A binder at this site has to cover nonpolar side chains while also accommodating the hydroxyls, charges and exposed backbone groups that lie among them. The target was a DUF4426 domain-containing protein from an unclassified Pseudoalteromonas, and the starting design was a helical minibinder of 72 residues. All structures and outcomes described here were computed, and none was measured.

Target sequence: MKALLYSLILSVLCMAPSYAAQDDVQGGQFKNLGHWQVHYIAFPSTTIAPQVARSYNLERAGDRALINISVLKNDKPQTVAISGVAKNLLGQSEELEFQEIKEGDSVYYIAQMRFEDEETYRFEITLTQGTTVEVLRFHQKLYKD

Starting binder: MKEEEFKELLNEVEDPQVKEQYERFLEFYKKHGGKAKLLLEVQFQQFYHELRKQGNDEQAKKMLKAFQEFIQ

Modelled complex:
Amino acid sequence: MKALLYSLILSVLCMAPSYAAQDDVQGGQFKNLGHWQVHYIAFPSTTIAPQVARSYNLERAGDRALINISVLKNDKPQTVAISGVAKNLLGQSEELEFQEIKEGDSVYYIAQMRFEDEETYRFEITLTQGTTVEVLRFHQKLYKD
Amino acid sequence: MKEEEFKELLNEVEDPQVKEQYERFLEFYKKHGGKAKLLLEVQFQQFYHELRKQGNDEQAKKMLKAFQEFIQ
Repeated sequence: MKALLYSLILSVLCMAPSYAAQDDVQGGQFKNLGHWQVHYIAFPSTTIAPQVARSYNLERAGDRALINISVLKNDKPQTVAISGVAKNLLGQSEELEFQEIKEGDSVYYIAQMRFEDEETYRFEITLTQGTTVEVLRFHQKLYKD
Repeated sequence: MKEEEFKELLNEVEDPQVKEQYERFLEFYKKHGGKAKLLLEVQFQQFYHELRKQGNDEQAKKMLKAFQEFIQ
């Protein structure tokens, strides 16, 4: 849309992928925190099938996103105490209240938050198990449908 | 099963990271079937997010529609 000159410069930038934001462009968003592999993603609630959302008492709304966290140790799901906040780029914050969900052998945590289209959110999530405490930090841009 | 529809859409995706996420999703679905539907939705979001981030809105909506039919 913008000038053809910017198209050429954009091509060069695409050839040098954003390694500083590798968590956003790599498949399988996870981080190794101590002995844990922590998987994470945030996404719009409206992309969840309505019957799935109802089955888990999740609200589908145009201004609501879901955050999923799962903790593995040696490929085995872990139950943890979890708390966190989400901040936009202006520093406005919302506390995250996670619910634990067990499905078969899987254990994971879902929280809901408000979001604006094309807004980037920074997450700071504390995970506790016994005396182990780890903090997950990531950011993700969210899009409305 | 709609797995072949997803494989056909894979031929339209050129970014290796997006293709890897799609293949991870299919492998996860084969392993768990429909038993972990919310987690399956979550795994699909990695793929969907990447398409939207790349500005491929039309392809992302196409894949979302196919996924919703697939997961039913």

Each variant was made from, and compared with, the reference, meaning the best design up to that point. Residues belong to the binder unless identified as the target's.

Q45D replaced a helix 3 glutamine that lay against target F43 and hydrogen-bonded to target T47. In predicted binding, the swap was a step backward from the reference. No reliable pose emerged, but a carboxylate may be costly to bury beside a phenyl ring.

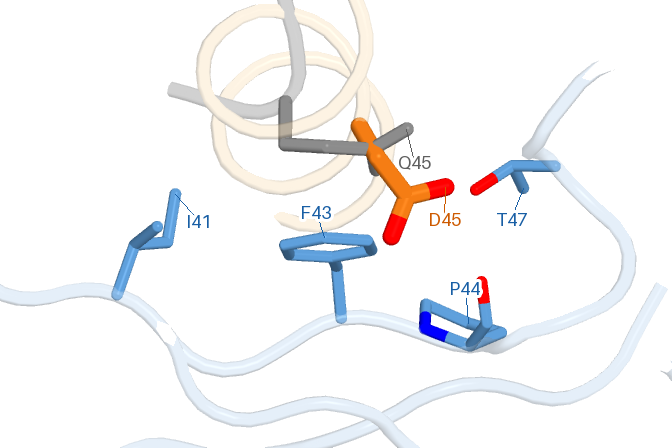
Q45D on the earlier pose near target F43 and T47, with the old side chain gray, the new one orange and target residues blue. These views use one predicted model apiece and draw its polar contacts as dashes; some don't hold up in repeat predictions, and the text doesn't count them.

Q46Y changed the next glutamine, which touched target G28, Q29 and I41 and hydrogen-bonded to the backbone of target Y40. With this swap included, the binder was predicted to outbind the reference by a wide margin, and it became the new reference. Tyrosine kept that bond, packed against target Y40 and also bonded to the backbone of target G28. The pose shifted, letting Q68 bond to the backbone of target T46 and T47, so the gain may have extended beyond the ring itself.

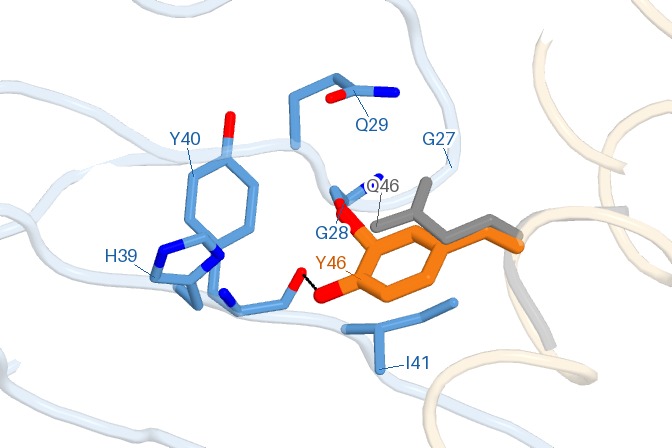
Q46Y on the new pose, with target G28, Y40 and I41.

Q45N/H49M shortened the glutamine beside target I41, F43 and T47 and replaced a helix 3 histidine touching target G27 and Q140. With both in place, the modelled binder outperformed the reference, and both were kept. Asparagine preserved the bond to target T47, while methionine reached target F43, P44 and Y143. A flexible nonpolar chain plausibly suited those rings, although neither swap was tested alone.

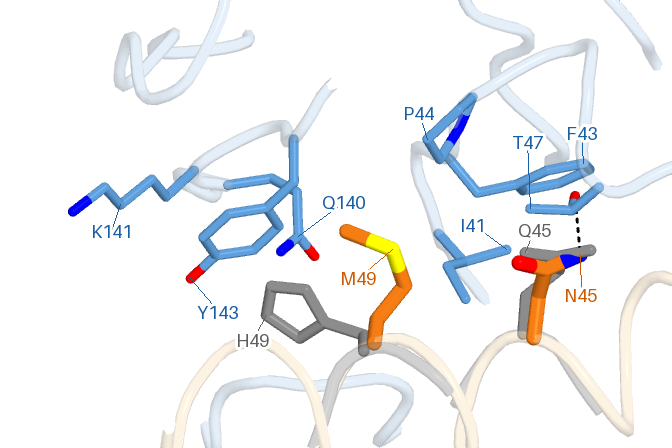
Q45N/H49M with target F43, P44, T47 and Y143.

Y48T/R52Q altered helix 3 where Y48 rested on target T47, and R52 lay along target Y143 and bonded to the backbone of target K144. For predicted binding, this was a large step backward. The variant could not be placed reliably. Shorter side chains may have lost their reach, but the two effects were inseparable.

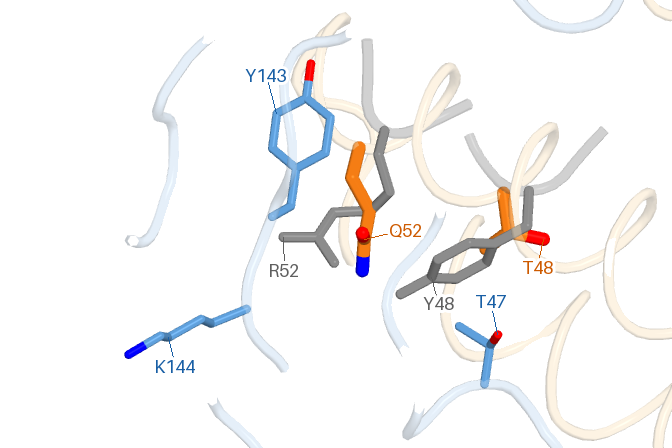
Y48T/R52Q on the earlier pose, with target T47, Y143 and K144.

A36L/L38F enlarged a loop alanine beside target E103 and a helix 3 leucine among target V52, Y56, L58, Y108 and I110. Carrying both, the binder was expected to track the reference closely, and neither was adopted. L36 still met target E103, and F38 exchanged target V52 and L58 for target I101, suggesting that packing was merely redistributed.

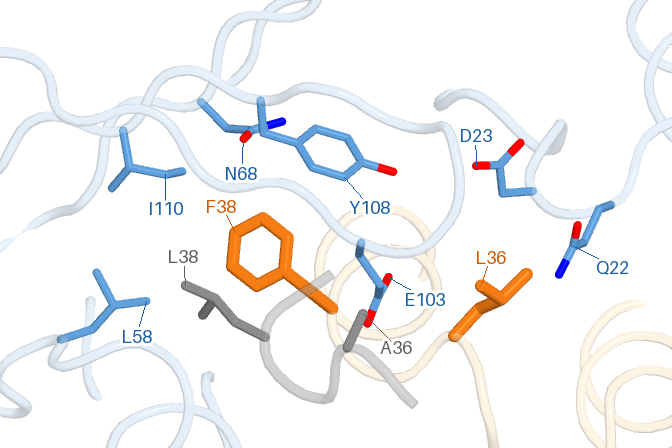
A36L/L38F with target L58, E103, Y108 and I110.

Q17E/R24H changed helix 2, where Q17 then had no stable target contact and R24 only grazed target G28. With these swaps, the binder matched the reference in the prediction, and the reference stood. Neither new residue engaged the target, so there was probably little to lose in this pose.

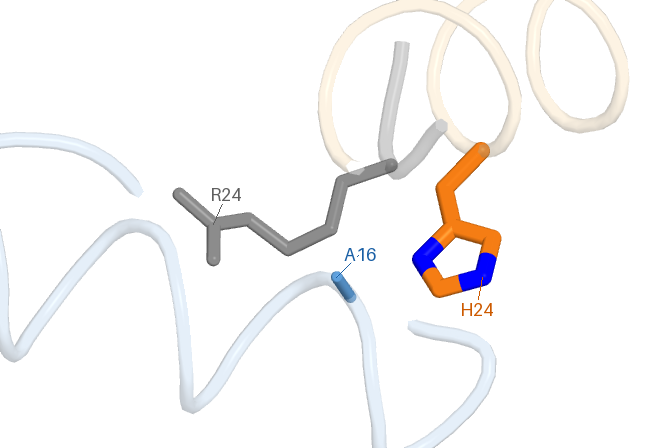
R24H on the new pose, with target A16.

Y46Q/I71L removed the tyrosine lying against target Y40 and I41 and changed a helix 4 isoleucine touching target A49. In computed binding, the pair was a major setback. Glutamine bonded to the backbone of target G28 instead of target Y40, and L71 made no lasting contact. Either loss could have contributed.

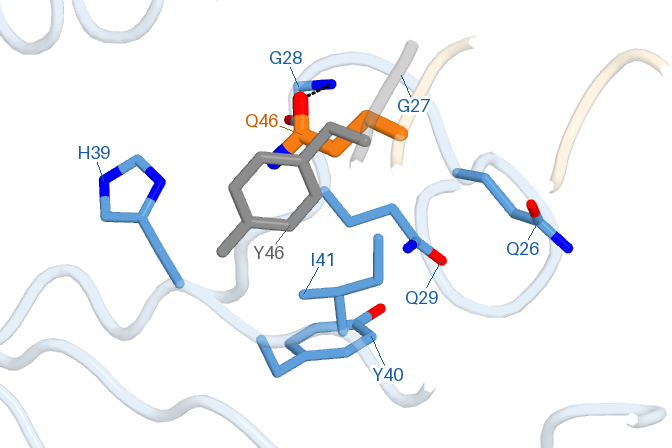
Y46Q with target G28, Y40 and I41.

E20A/E41H replaced two glutamates: E20 in helix 2 had no regular partner, while E41 in helix 3 touched target I48 and V52 and bonded to the backbone of target A49. With both included, the binder was predicted to outbind the reference, and both were carried forward. Histidine made the same contacts and alanine made none, so contacts did not explain the gain. Removing negative charge near a nonpolar patch may have helped.

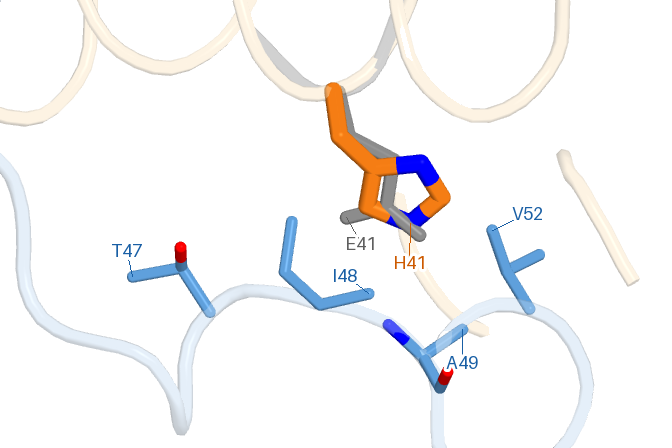
E41H with target I48, A49 and V52.

V42L/Y46W enlarged a helix 3 valine touching target F43 and N68, along with the tyrosine bonded to target Y40. With the pair in place, the modelled binder underperformed the reference. Leucine added target Y108, but tryptophan touched only target G28, and M49 left target F43. The combined bulk may have displaced the helix.

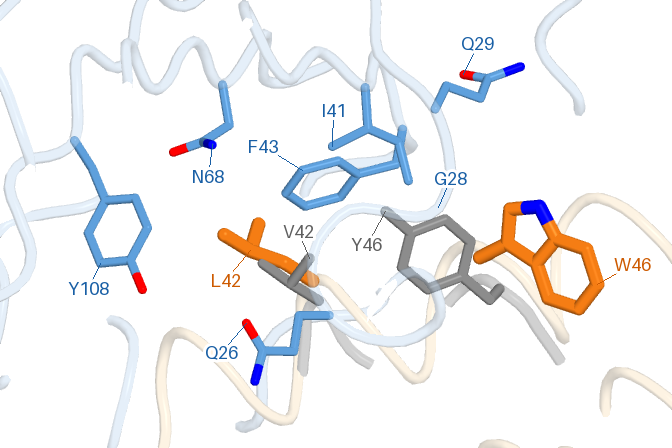
V42L/Y46W on the new pose, with target G28, F43, N68 and Y108.

Y46N alone replaced that tyrosine, which also touched target G27, Q29 and I41. In predicted binding, it was neither a gain nor a loss, and tyrosine stayed. Asparagine touched only target G28 in a shifted pose. The contacts did not account for this tolerance, which suggested that the ring was dispensable in this background.

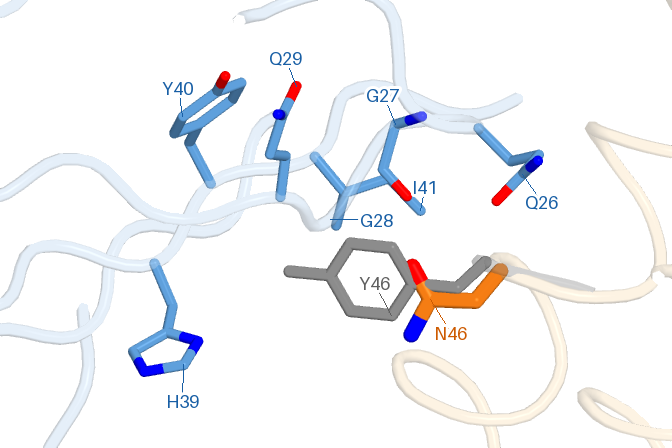
Y46N with target G28, Q29, Y40 and I41.

N45V replaced the asparagine that packed against target F43 and T47 and hydrogen-bonded to the latter. As long as it carried valine, the binder was expected to underperform the reference. Valine retained only target F43, probably because its side chain could not pair with the threonine hydroxyl.

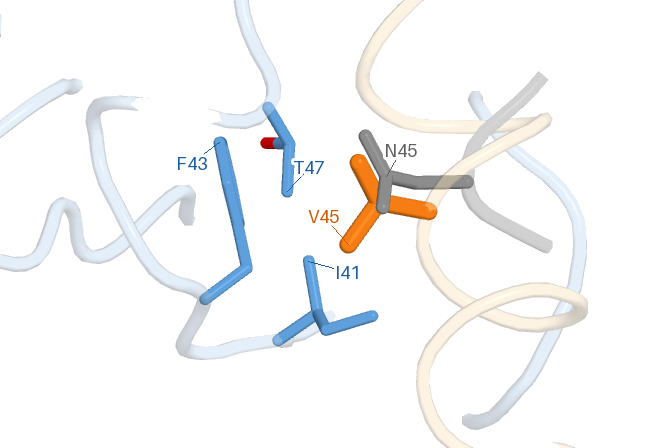
N45V on the new pose, with target I41, F43 and T47.

Q21N shortened a helix 2 glutamine bonded to the backbone of target G28. With it in place, the binder outperformed the reference in the prediction and succeeded it. The bond survived, while Q17, A20 and R24 gained contacts with target Q26, V25 and G28, respectively. The shorter amide may have drawn helix 2 toward this loop.

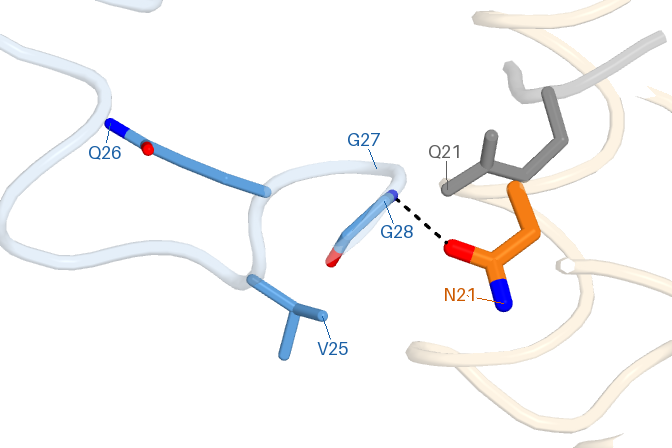
Q21N with target V25, Q26, G27 and G28.

A20S/R52E changed the alanine now resting on target V25 and Q26 and the arginine beside target Y143 and K144. For computed binding, this was a step backward. Neither new residue held a contact, and Q17 and R24 lost contacts with the target loop. Serine may have suited the valine poorly, or glutamate may have been repelled by nearby target D145.

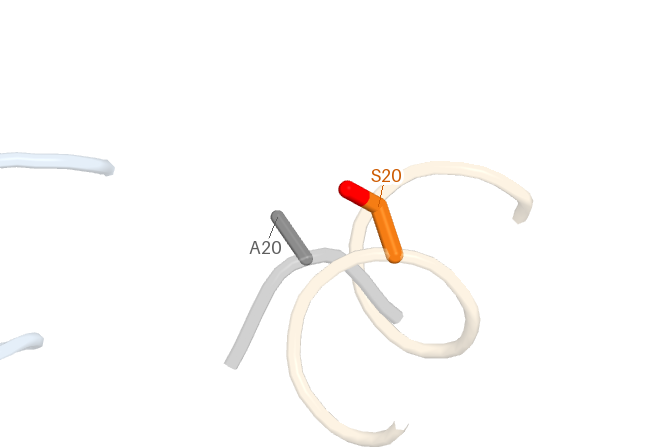
A20S on the new pose, with no target residue close enough to be drawn.

H41T/Y46S shrank the histidine beside target I48, A49 and V52 and the tyrosine beside target G28, Q29, Y40 and I41. With both included, the binder was predicted to fall far short of the reference. Threonine kept only target I48, serine merely brushed the target, and helix 2 lost contacts. Since Y46N had been tolerated, loss of the ring alone was an insufficient explanation.

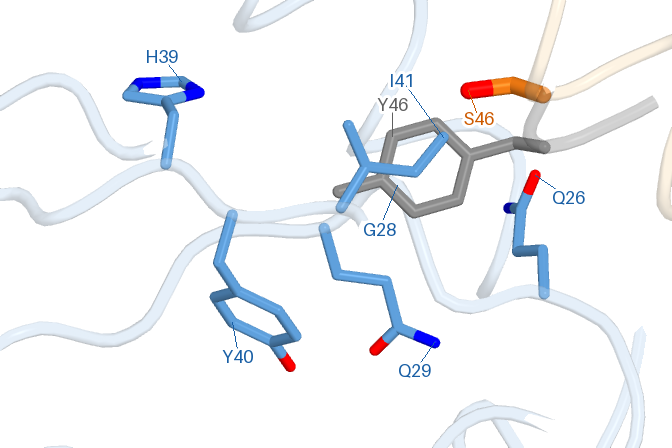
Y46S with target Q26, G28, Y40 and I41.

N45F/R52L replaced the asparagine bonded to target T47 and the arginine bonded to the backbone of target K144. With these in place, the modelled binder greatly underperformed the reference. Phenylalanine spread over target I41, F43, P44 and T47, while leucine found no steady partner. The added packing apparently did not repay the lost hydrogen bonds and loosened helix 2.

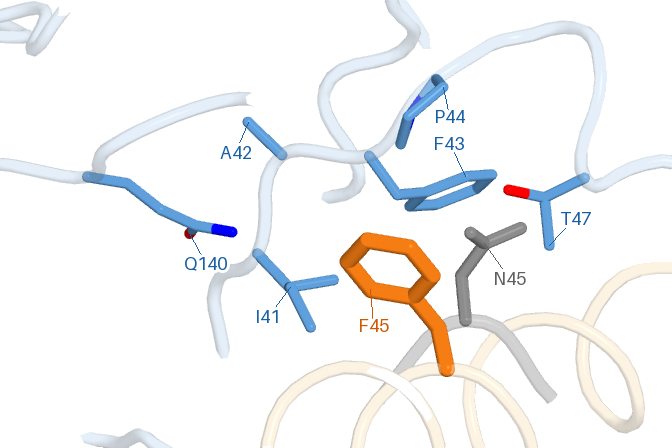
N45F with target I41, F43, P44 and T47.

K2T/A36F changed a lysine near the N-terminus that lacked stable target contacts and the loop alanine touching target E103. In predicted binding, the pair was an improvement and was retained. Phenylalanine covered target E103 and G104, and P16 and L38 gained target Q22 and I110, respectively. T2 made no contact, so a ring lying over the exposed glycine was the likelier cause, though it was not isolated.

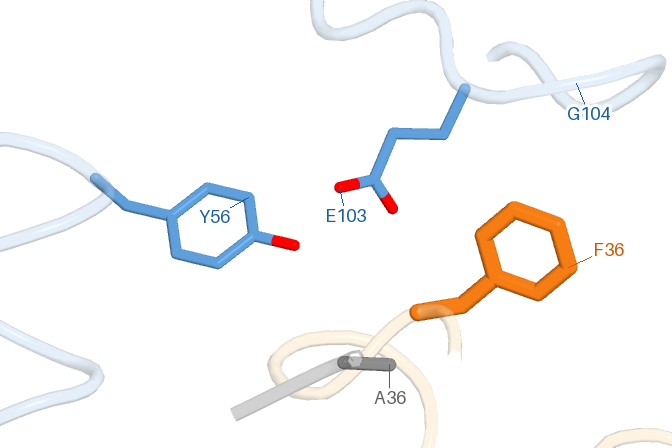
A36F with target Y56, E103 and G104.

Q68L replaced the helix 4 glutamine that hydrogen-bonded to the backbone of target T46 and T47. Carrying leucine, the binder was expected to bind far more weakly than the reference. Leucine touched target A49 instead, and helix 2 lost contacts as the pose moved. The amide had probably helped to set the binder's orientation.

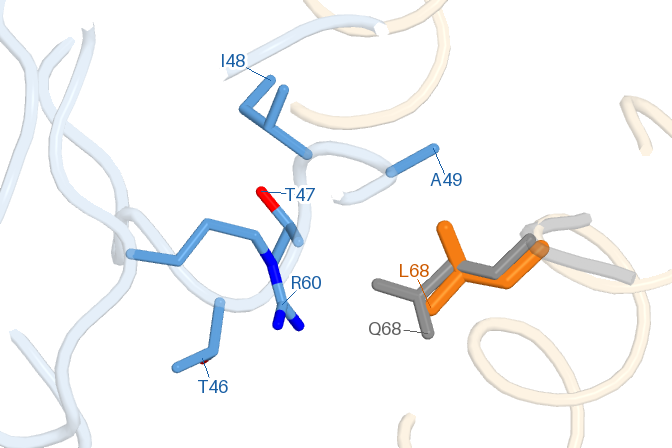
Q68L with target T46, T47 and A49.

R24N/L51V changed an arginine that now lay on target G27 and G28 and bonded to target H39 and the target G27 backbone, plus a helix 3 leucine without steady target contact. With both in place, the binder fell well below the reference in the prediction, a large loss. Asparagine only touched target G27, and valine remained unengaged. Lost hydrogen bonds were a plausible cause, although valine could also have destabilized its helix.

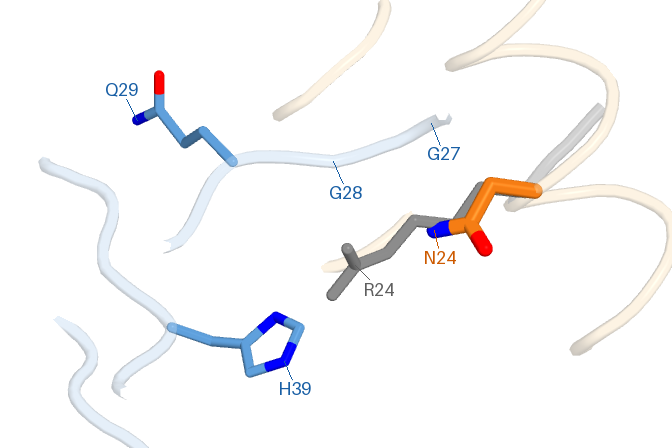
R24N with target G27, G28 and H39.

Y46R/F70A replaced the tyrosine bonded to target Y40 and a helix 4 phenylalanine resting on target Y6. In computed binding, this was a large step backward. Arginine kept the backbone bond but packed less widely, alanine lost target Y6, and the pose shifted. The new charge or the missing phenyl ring could have been responsible.

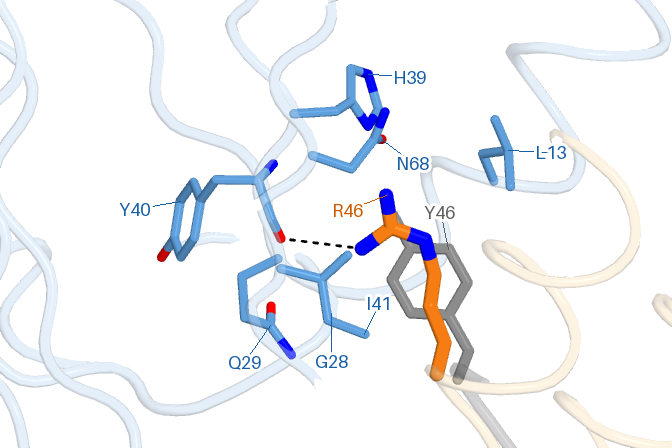
Y46R on the new pose, with target G28, Y40 and I41.

The best design overall was the reference established by K2T/A36F. It carried K2T/E20A/Q21N/A36F/E41H/Q45N/Q46Y/H49M, had a confidently modelled interface, and was predicted to bind far better than the starting design.

Final binder: MTEEEFKELLNEVEDPQVKANYERFLEFYKKHGGKFKLLLHVQFNYFYMELRKQGNDEQAKKMLKAFQEFIQ

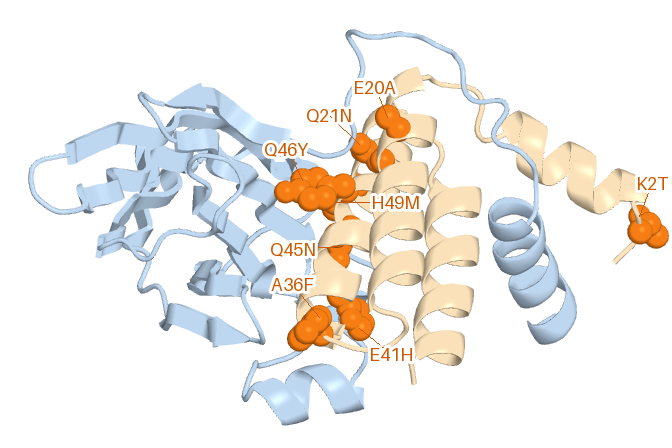
The final complex, with the target pale blue, the binder pale orange and side chains that differ from the start as orange spheres.

The predictions favored an interface carried by helix 3, with nonpolar side chains facing the target's nonpolar patches: L38 against target Y56, L58, Y108 and I110, and V42 and M49 around target F43. Between them, they favored a neutral amide at position 45 to bond with target T47, and histidine at 41 beside target I48 and A49, although H41 and M49 each arrived with another swap. Tyrosine was the best-supported choice at 46, with asparagine comparable in the one background tested.

Around that helix, the predictions favored side chains able to bond to the target's backbone: asparagine at 21, glutamine at 68 and, on evidence from paired swaps only, arginine at 24 and 52. Alanine at 20 and phenylalanine at 36 also accompanied gains. They disfavored acidic or nonpolar residues at 45 and leucine at 68, as well as combinations that shortened R52 or enlarged positions 42 and 46 together. Trading a hydrogen bond to target T46 or T47 for nonpolar packing was consistently predicted to weaken binding.